# Recognition of a Replication Protein by a Helical Minibinder

A tyrosine stands out from one helix of the target, a replication protein, and parts of the binder far apart in sequence meet around its ring. This tyrosine marks a site built from helices, neighboring strands and short stretches of loop. The binder is an 84-residue minibinder.

Target sequence, possibly a single domain of the protein: MPDNTNTQSESTHISDTFVPEVFGNYVLNQSRKTNRLIASGILTPDPDLGPRLTEPGTKITVPFVNDLYGDPDNWTDTDDIKMNKLSTGKQMGIKSYQAKRFGWTDLSETVSGAPLEQAIATRFVNFWNTADNVHLVKLLQGVMNVDKVHDAKVFDATTVTPSQAQFDARGFLASIGLMGDVDNPTLTRIAVNSATYSMMKAQNLIDTVQPSAGGLPIAIYNGMQIVRDDEIPVDLSDKTKPSTISYIFAPGAVRYSAAMLASDPWYDPNKDGGTRSITQKRISVMHVAGTSVKTDFSPAKSGFPTFDEMADSKTWEVVDGIDTKSIGVVAYKAELDPMFVSGADATGGNNKGTDDSKGAKK

Starting binder sequence: SEWPLSQEELYEFLEQMYDTVEEYEQQVSGELREQAQDLMQRIQDFIDEIEENGEIDPYSPEFVVLLIDLMFWLHDVEQALANQ

This is the structural model for those sequences.
Amino acid sequence: MPDNTNTQSESTHISDTFVPEVFGNYVLNQSRKTNRLIASGILTPDPDLGPRLTEPGTKITVPFVNDLYGDPDNWTDTDDIKMNKLSTGKQMGIKSYQAKRFGWTDLSETVSGAPLEQAIATRFVNFWNTADNVHLVKLLQGVMNVDKVHDAKVFDATTVTPSQAQFDARGFLASIGLMGDVDNPTLTRIAVNSATYSMMKAQNLIDTVQPSAGGLPIAIYNGMQIVRDDEIPVDLSDKTKPSTISYIFAPGAVRYSAAMLASDPWYDPNKDGGTRSITQKRISVMHVAGTSVKTDFSPAKSGFPTFDEMADSKTWEVVDGIDTKSIGVVAYKAELDPMFVSGADATGGNNKGTDDSKGAKK
Amino acid sequence: SEWPLSQEELYEFLEQMYDTVEEYEQQVSGELREQAQDLMQRIQDFIDEIEENGEIDPYSPEFVVLLIDLMFWLHDVEQALANQ
Repeated sequence: MPDNTNTQSESTHISDTFVPEVFGNYVLNQSRKTNRLIASGILTPDPDLGPRLTEPGTKITVPFVNDLYGDPDNWTDTDDIKMNKLSTGKQMGIKSYQAKRFGWTDLSETVSGAPLEQAIATRFVNFWNTADNVHLVKLLQGVMNVDKVHDAKVFDATTVTPSQAQFDARGFLASIGLMGDVDNPTLTRIAVNSATYSMMKAQNLIDTVQPSAGGLPIAIYNGMQIVRDDEIPVDLSDKTKPSTISYIFAPGAVRYSAAMLASDPWYDPNKDGGTRSITQKRISVMHVAGTSVKTDFSPAKSGFPTFDEMADSKTWEVVDGIDTKSIGVVAYKAELDPMFVSGADATGGNNKGTDDSKGAKK
Repeated sequence: SEWPLSQEELYEFLEQMYDTVEEYEQQVSGELREQAQDLMQRIQDFIDEIEENGEIDPYSPEFVVLLIDLMFWLHDVEQALANQ
């Protein structure tokens, strides 16, 4: 390359790729800062995953926490191939590839007083945050239905206590008990949909830390932040007994990283008097610590797993040699009072059919 | 480079963009040239702010709008030059 004089034709190379990269990274950073899943601590950003996202392949090695704490004999025994027994303890995650195009004609709803360009940036940020909500729910549907995980980390009140199957403080306590010995329960979080939240409010679980007399003494907010996630569906297969799942997270349970691969402008002078759009392409990983994608898993289409494949328990397994109880996610399946349920809850915010080749539809 | 850029990286980015827009300004005319002049002034204002105050806010609406305007202007210039 010539020296840095920015000769006439050569200077476009740097500007053409660098400015879109800067904008893409702005959106990525702003998404992280405003993401309620990250802010609450449900998603743990993992800096070791960032450089690996752009490497070839659809699977990604997620560092095993035990091996990272300076058990170098498990990881750094480089003197012997047979110490690839570490590969039996490796966590393999899967990458999600998503794209969204957003155009000027979609800006008729521009917020008051804000420049149109700022509105585009805000809409991309909100879109990617919604995509992360969808991603988390799909991931948990897959992982929590793996037989070993389901048996150890899911409390299903609809089958265990069918006469007391509605969401209540006792079912919550039974569920939190599956988390094991948590050093600081105030660092745990619960994700619920709006129907569950309303039911919790109707039971006074959110607004009190003190029980009624007689010893059912837990407010759901008992040191645990409640995070609303309306991508969690309600099961309406029996309309008289609607049910849903709430998820409880220990710190570091879900590892996260994302990178913006592209943020490309487009202009069509012949459409609608001049239409402008930006296409963003984003890659991410979201991974439940202690689990792994199966070694023989292969995506059915295009090399990247879909959200339906992530939601399939056959995709996942527990990492060899870990205690399944140490997995930091617990699920509480319970019935809801039908008065708090609407048909819209069945679709989990209407994100039906989103997969990794496309962004969340919202 | 990762976001947010350091203030030193922002300064270098802004200087490089100024030079790039200035070079393209010489190759275009009409509205594209007028836009180049507006972009150069807006870039210089941010450079001046870093020189005077030691920093700019890369999350400010004005900076985000500059990024988007640069992105589309560069795209428009490339298309205009390719069609000539």

The structures and binding outcomes described here are all computed, with no experimental affinity measurement behind them.

The tyrosine is target Y26, which initially touches binder W3, Y59 and V64. The binder's first helix lies against target S15, F18, V19 and V22. Its third helix runs from target Y26 and E117, past F23, to the strands carrying P265, R276 and I278. Each mutant is made from the incumbent, the best design so far, and is compared with it.

## 1. M17A

The binder bearing M17A is predicted to engage the target more tightly than the starting design does. Methionine 17, in the binder's first helix, rests against target S15 and V19. Alanine gives up those contacts and touches target F18 instead, while binder L70, on the third helix, comes into contact with target V19.

A long, flexible side chain costs entropy to immobilize and can hold two surfaces apart. Trimming it to a methyl group may let the binder's helices settle more snugly around F18 and V19. M17A is carried forward.

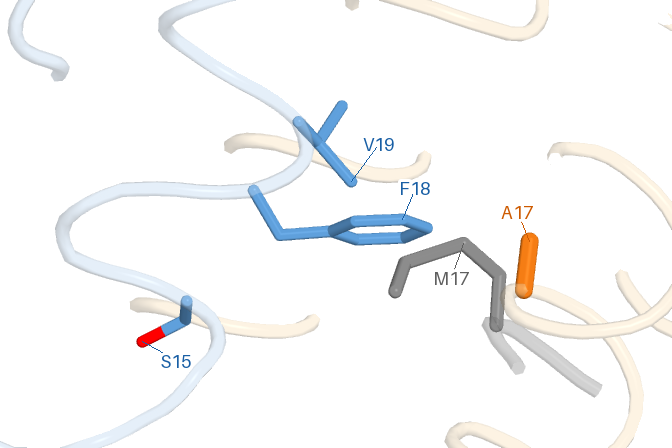
M17A is shown with the old side chain in gray, the new one in orange, and target residues S15, F18 and V19 in blue. The close-ups each come from a single predicted structure, whose polar contacts are dashed; the discussion ignores those that don't recur across predictions.

## 2. V65K

According to the prediction, the V65K mutant binds the target about as well as the incumbent. Valine 65, in the binder's third helix, lies against target E117. Lysine keeps that contact and adds a salt bridge to the glutamate, and farther along the helix binder H75 picks up target W266.

Complementary charges need not yield a net benefit. Both groups must shed some water to pair, and the lysine loses freedom of movement, costs that may cancel the attraction here. The incumbent keeps its valine.

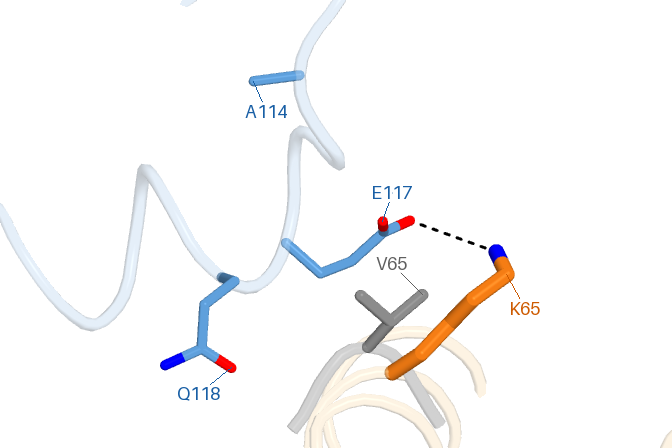
V65K is shown beside target A114, E117 and Q118.

## 3. P61R

P61R is a probable wash for predicted binding. Proline 61, near the start of the binder's third helix, touches target Q118, and arginine does the same without forming a polar bond to it. Elsewhere, the hydrogen bond from binder Y59 to target N29 disappears.

The guanidinium group apparently finds no partner that would reward its charge. The mutation is not retained.

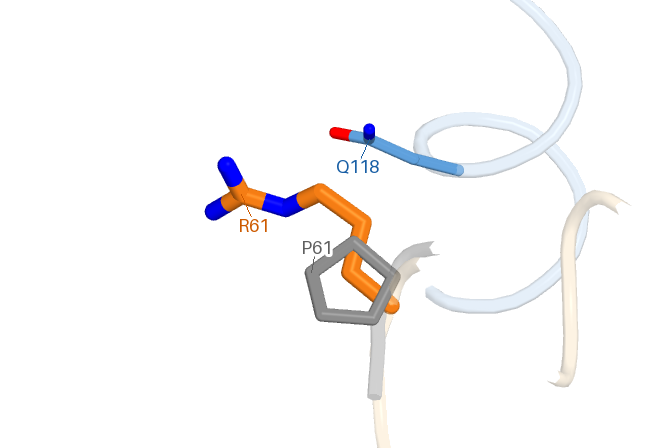
P61R is shown next to target Q118.

## 4. V64A

V64A likely disfavors complex formation, as judged by the prediction. Valine 64, in the binder's third helix, sits against the ring of target Y26. Alanine still reaches the tyrosine but offers it less nonpolar surface, and the hydrogen bond between binder Y59 and target N29 is lost.

That same bond vanishes in P61R without an evident penalty, so thinner packing against Y26 is the more plausible cause. A contact can persist and still contribute less. Valine stays.

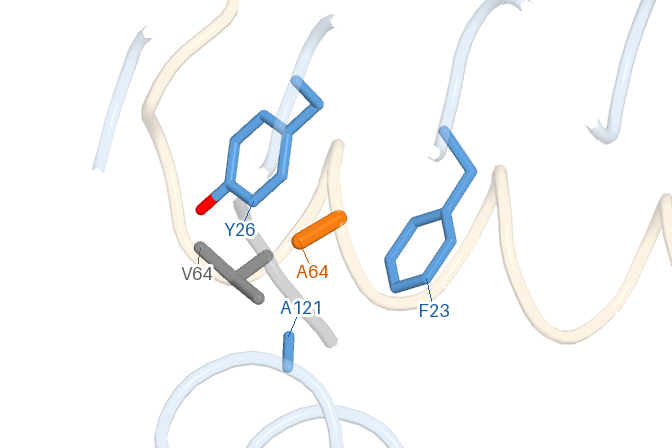
V64A is shown among target F23, Y26 and A121.

## 5. Y24R

Following Y24R, the binder is expected to hold the target more tightly than the incumbent does. Tyrosine 24, in the binder's first helix, has no consistent contact with the target. Arginine reaches across and forms a hydrogen bond with target S15.

A flexible, polar side chain is chemically suited to this polar edge of the site. However, the mutation both adds a hydrogen bond and removes a bulky ring with no target partner, and this comparison cannot tell which matters. Y24R joins M17A in the incumbent.

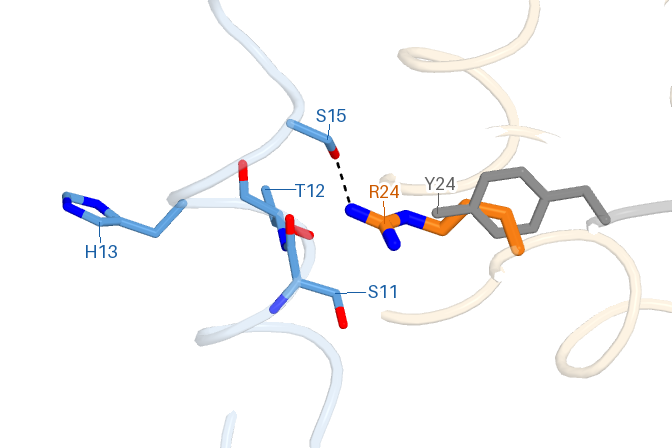
Y24R is shown near target S11, T12, H13 and S15.

## 6. P61K

P61K is flagged for a possible loss of predicted affinity. In the incumbent, binder P61 only grazes target Q118, whereas lysine lies against it more fully. The binder also shifts on the target, and its first-helix residues Q16 and A17 both lose contact with target F18.

The penalty may come from this repositioning, which trades contact with an aromatic ring for contact with a polar side chain. The local contacts do not explain the shift, and since arginine is tolerated here, positive charge alone is an unlikely cause. The incumbent is unchanged.

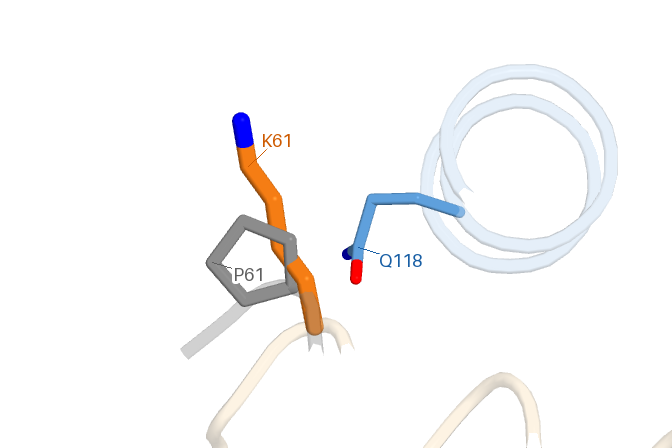
P61K is shown beside target Q118.

## 7. W3Y

The binder bearing W3Y is computed to engage the target more tightly than the incumbent does. Tryptophan 3, in the binder's N-terminal loop, lies across target V22, N25, Y26 and N29, and its backbone forms a hydrogen bond with N29. Tyrosine preserves that bond and the packing on V22, N25 and Y26, but no longer packs against N29. Binder L74 also loses touch with target V19.

No new contact accounts for the gain. One possibility is that a smaller aromatic ring with a polar tip fits this partly polar helix face more comfortably than an indole. W3Y is carried forward with M17A and Y24R.

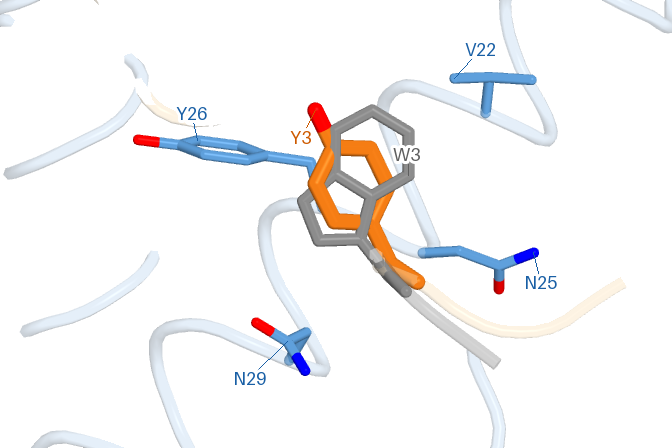
W3Y is shown against target V22, N25, Y26 and N29.

## 8. P61K in the Y3 background

According to the prediction, P61K now binds the target no differently from the incumbent. The binder's proline again just brushes target Q118, but this time the lysine makes no lasting target contact and there is no notable shift in pose.

The earlier penalty therefore seems to depend on the surrounding design and how it docks. In neither background does lysine offer an advantage, and proline remains.

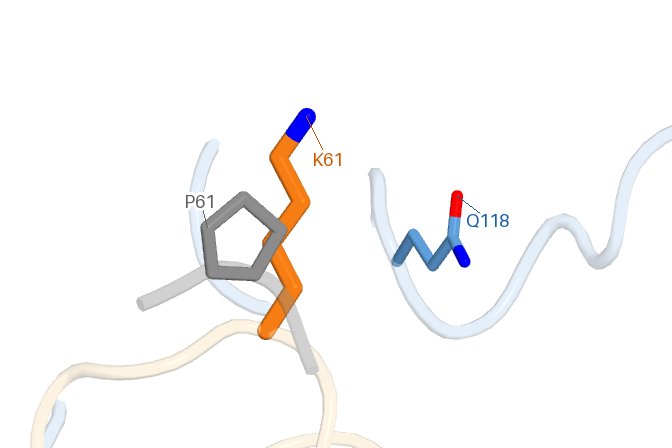
P61K in the binder carrying Y3 is shown with target Q118.

## 9. Q16R

For Q16R, the modelled effect on binding is probably negligible. In the present incumbent, glutamine 16 of the binder's first helix has no steady partner on the target. Arginine extends far enough to lie against target F18.

Arginine can associate favorably with an aromatic ring, but binder F13 already touches this one, and further coverage may barely repay the cost of ordering a long side chain. The mutation is set aside.

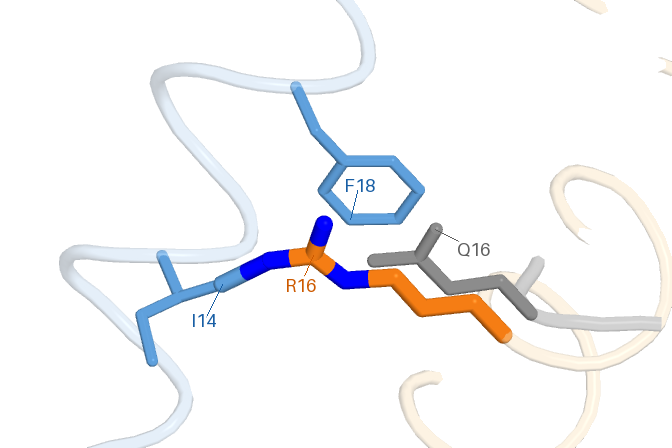
Q16R is shown near target I14 and F18.

## 10. P4L

P4L is predicted to disfavor complex formation. Proline 4, in the binder's N-terminal loop, makes only glancing contact with target N29, and leucine makes no steady contact at all. The larger changes lie around it. The pose shifts, binder S1 loses its backbone hydrogen bond to target N25, and binder Y3 leaves target V22 and N25 for L28 and R32. Binder R24 gains a hydrogen bond to target S15, evidently without making up the difference.

Proline restricts the backbone, so its likely role is to hold the neighboring tyrosine in register on the target helix. A residue can shape an interface while hardly touching it. The incumbent retains P4.

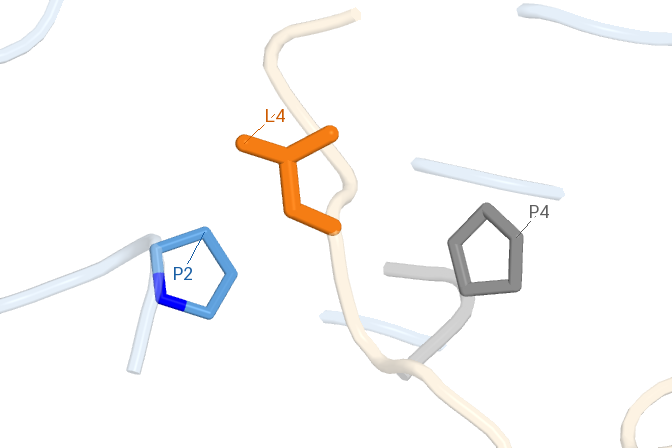
P4L is shown with target P2, the old binder laid onto the new pose.

## 11. L81I

Following L81I, the binder is expected to bind about as tightly as the incumbent. Position 81 lies near the end of the binder's third helix, where neither leucine nor isoleucine makes steady contact with the target. Binder L74 regains its contact with target V19.

Exchanging similar side chains away from the interface would be expected to matter little. The L74 contact also appears dispensable, since it is lost in W3Y and restored here without benefit. Leucine is kept.

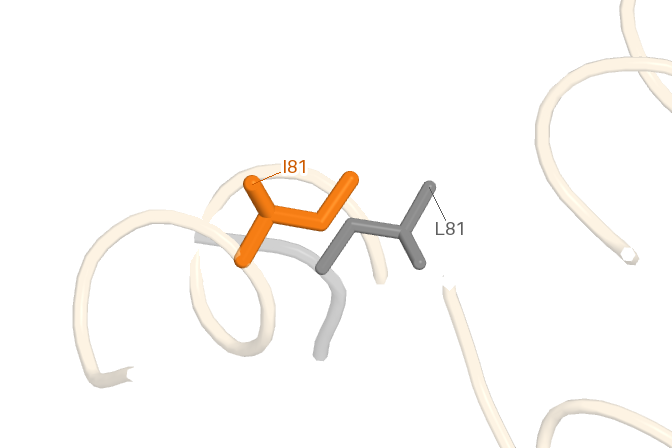
L81I is shown with no target residue close enough to be drawn.

## 12. R24S

R24S registers as possibly neutral for predicted affinity. In the current incumbent, binder R24 forms a salt bridge with target D16. Serine cannot span that gap and only skims target I14.

Losing the ion pair at no evident cost changes the reading of Y24R. That gain may owe more to removing tyrosine than to any bond made by arginine, although the two comparisons use different backgrounds. With no advantage for serine, R24 remains.

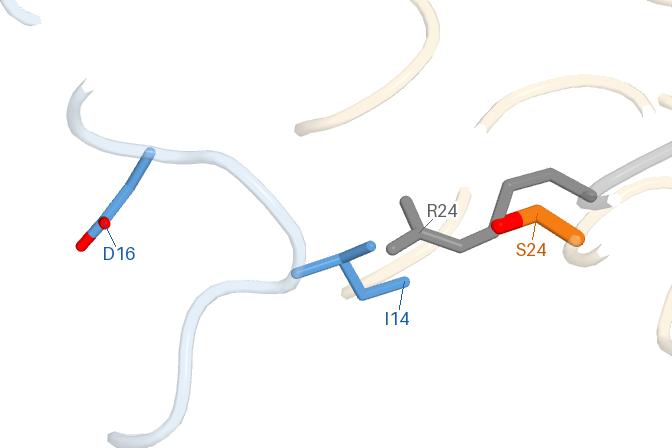
R24S is shown near target I14 and D16.

## 13. F72S

The binder bearing F72S is predicted to engage the target far less tightly than the incumbent does. Phenylalanine 72, in the binder's third helix, nestles against target W104, P265, R276 and I278, all on strands. With serine, no reliable bound arrangement emerges, so the mutant's contacts cannot be described.

The phenyl ring covers a patch of aromatic and aliphatic surface bordered by an arginine. A small hydroxyl-bearing side chain cannot fill that space, and the result suggests that F72 anchors the complex. Phenylalanine is retained.

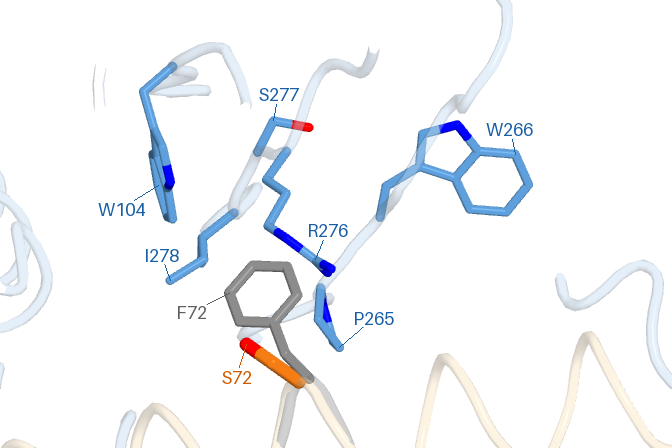
F72S is shown laid onto the earlier design's pose, with target W104, P265, W266, R276, S277 and I278.

## The resulting design

The best design overall combines W3Y, M17A and Y24R. Its predicted binding is far better than that of the starting design, and its interface is modelled with confidence.

Final binder sequence: SEYPLSQEELYEFLEQAYDTVEEREQQVSGELREQAQDLMQRIQDFIDEIEENGEIDPYSPEFVVLLIDLMFWLHDVEQALANQ

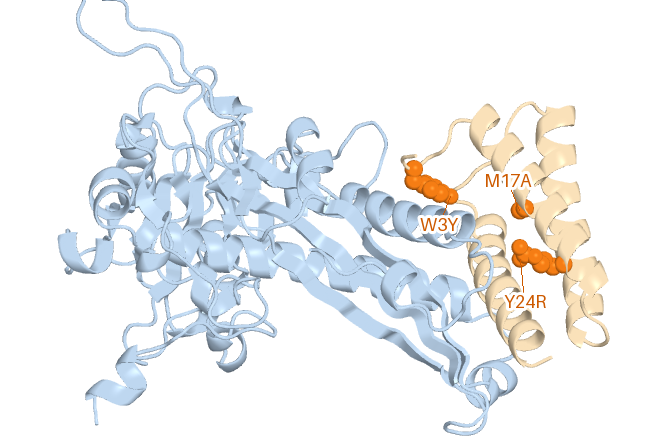
The final complex is shown with the target in pale blue, the binder in pale orange, and the side chains that differ from the start as orange spheres.

## What the target asks of a binder

The predictions favor nonpolar packing along the binder's third helix. Position 72 calls for a large hydrophobic side chain, such as phenylalanine, against target W104, P265, R276 and I278, and position 64 for valine's bulk against target Y26. Binder F13, L67, I68, L70 and M71 extend this surface over target F18, V19, P20, V22 and F23, and binder D76 pairs with target R276, though none of these positions is tested by mutation.

At the N-terminus, the predictions favor tyrosine over tryptophan at position 3, followed by a proline that appears to keep it against target V22, N25 and Y26. In the first helix, they favor alanine over methionine at position 17 and a non-aromatic polar residue at position 24, where arginine and serine fare alike.

The changes to avoid are shrinking binder F72 or V64 and loosening the loop at P4. Added positive charge at binder positions 16, 61 or 65 brings no predicted gain, and lysine at 61 can unsettle the pose. On this target, the predictions appear to reward well-fitted packing more reliably than additional salt bridges.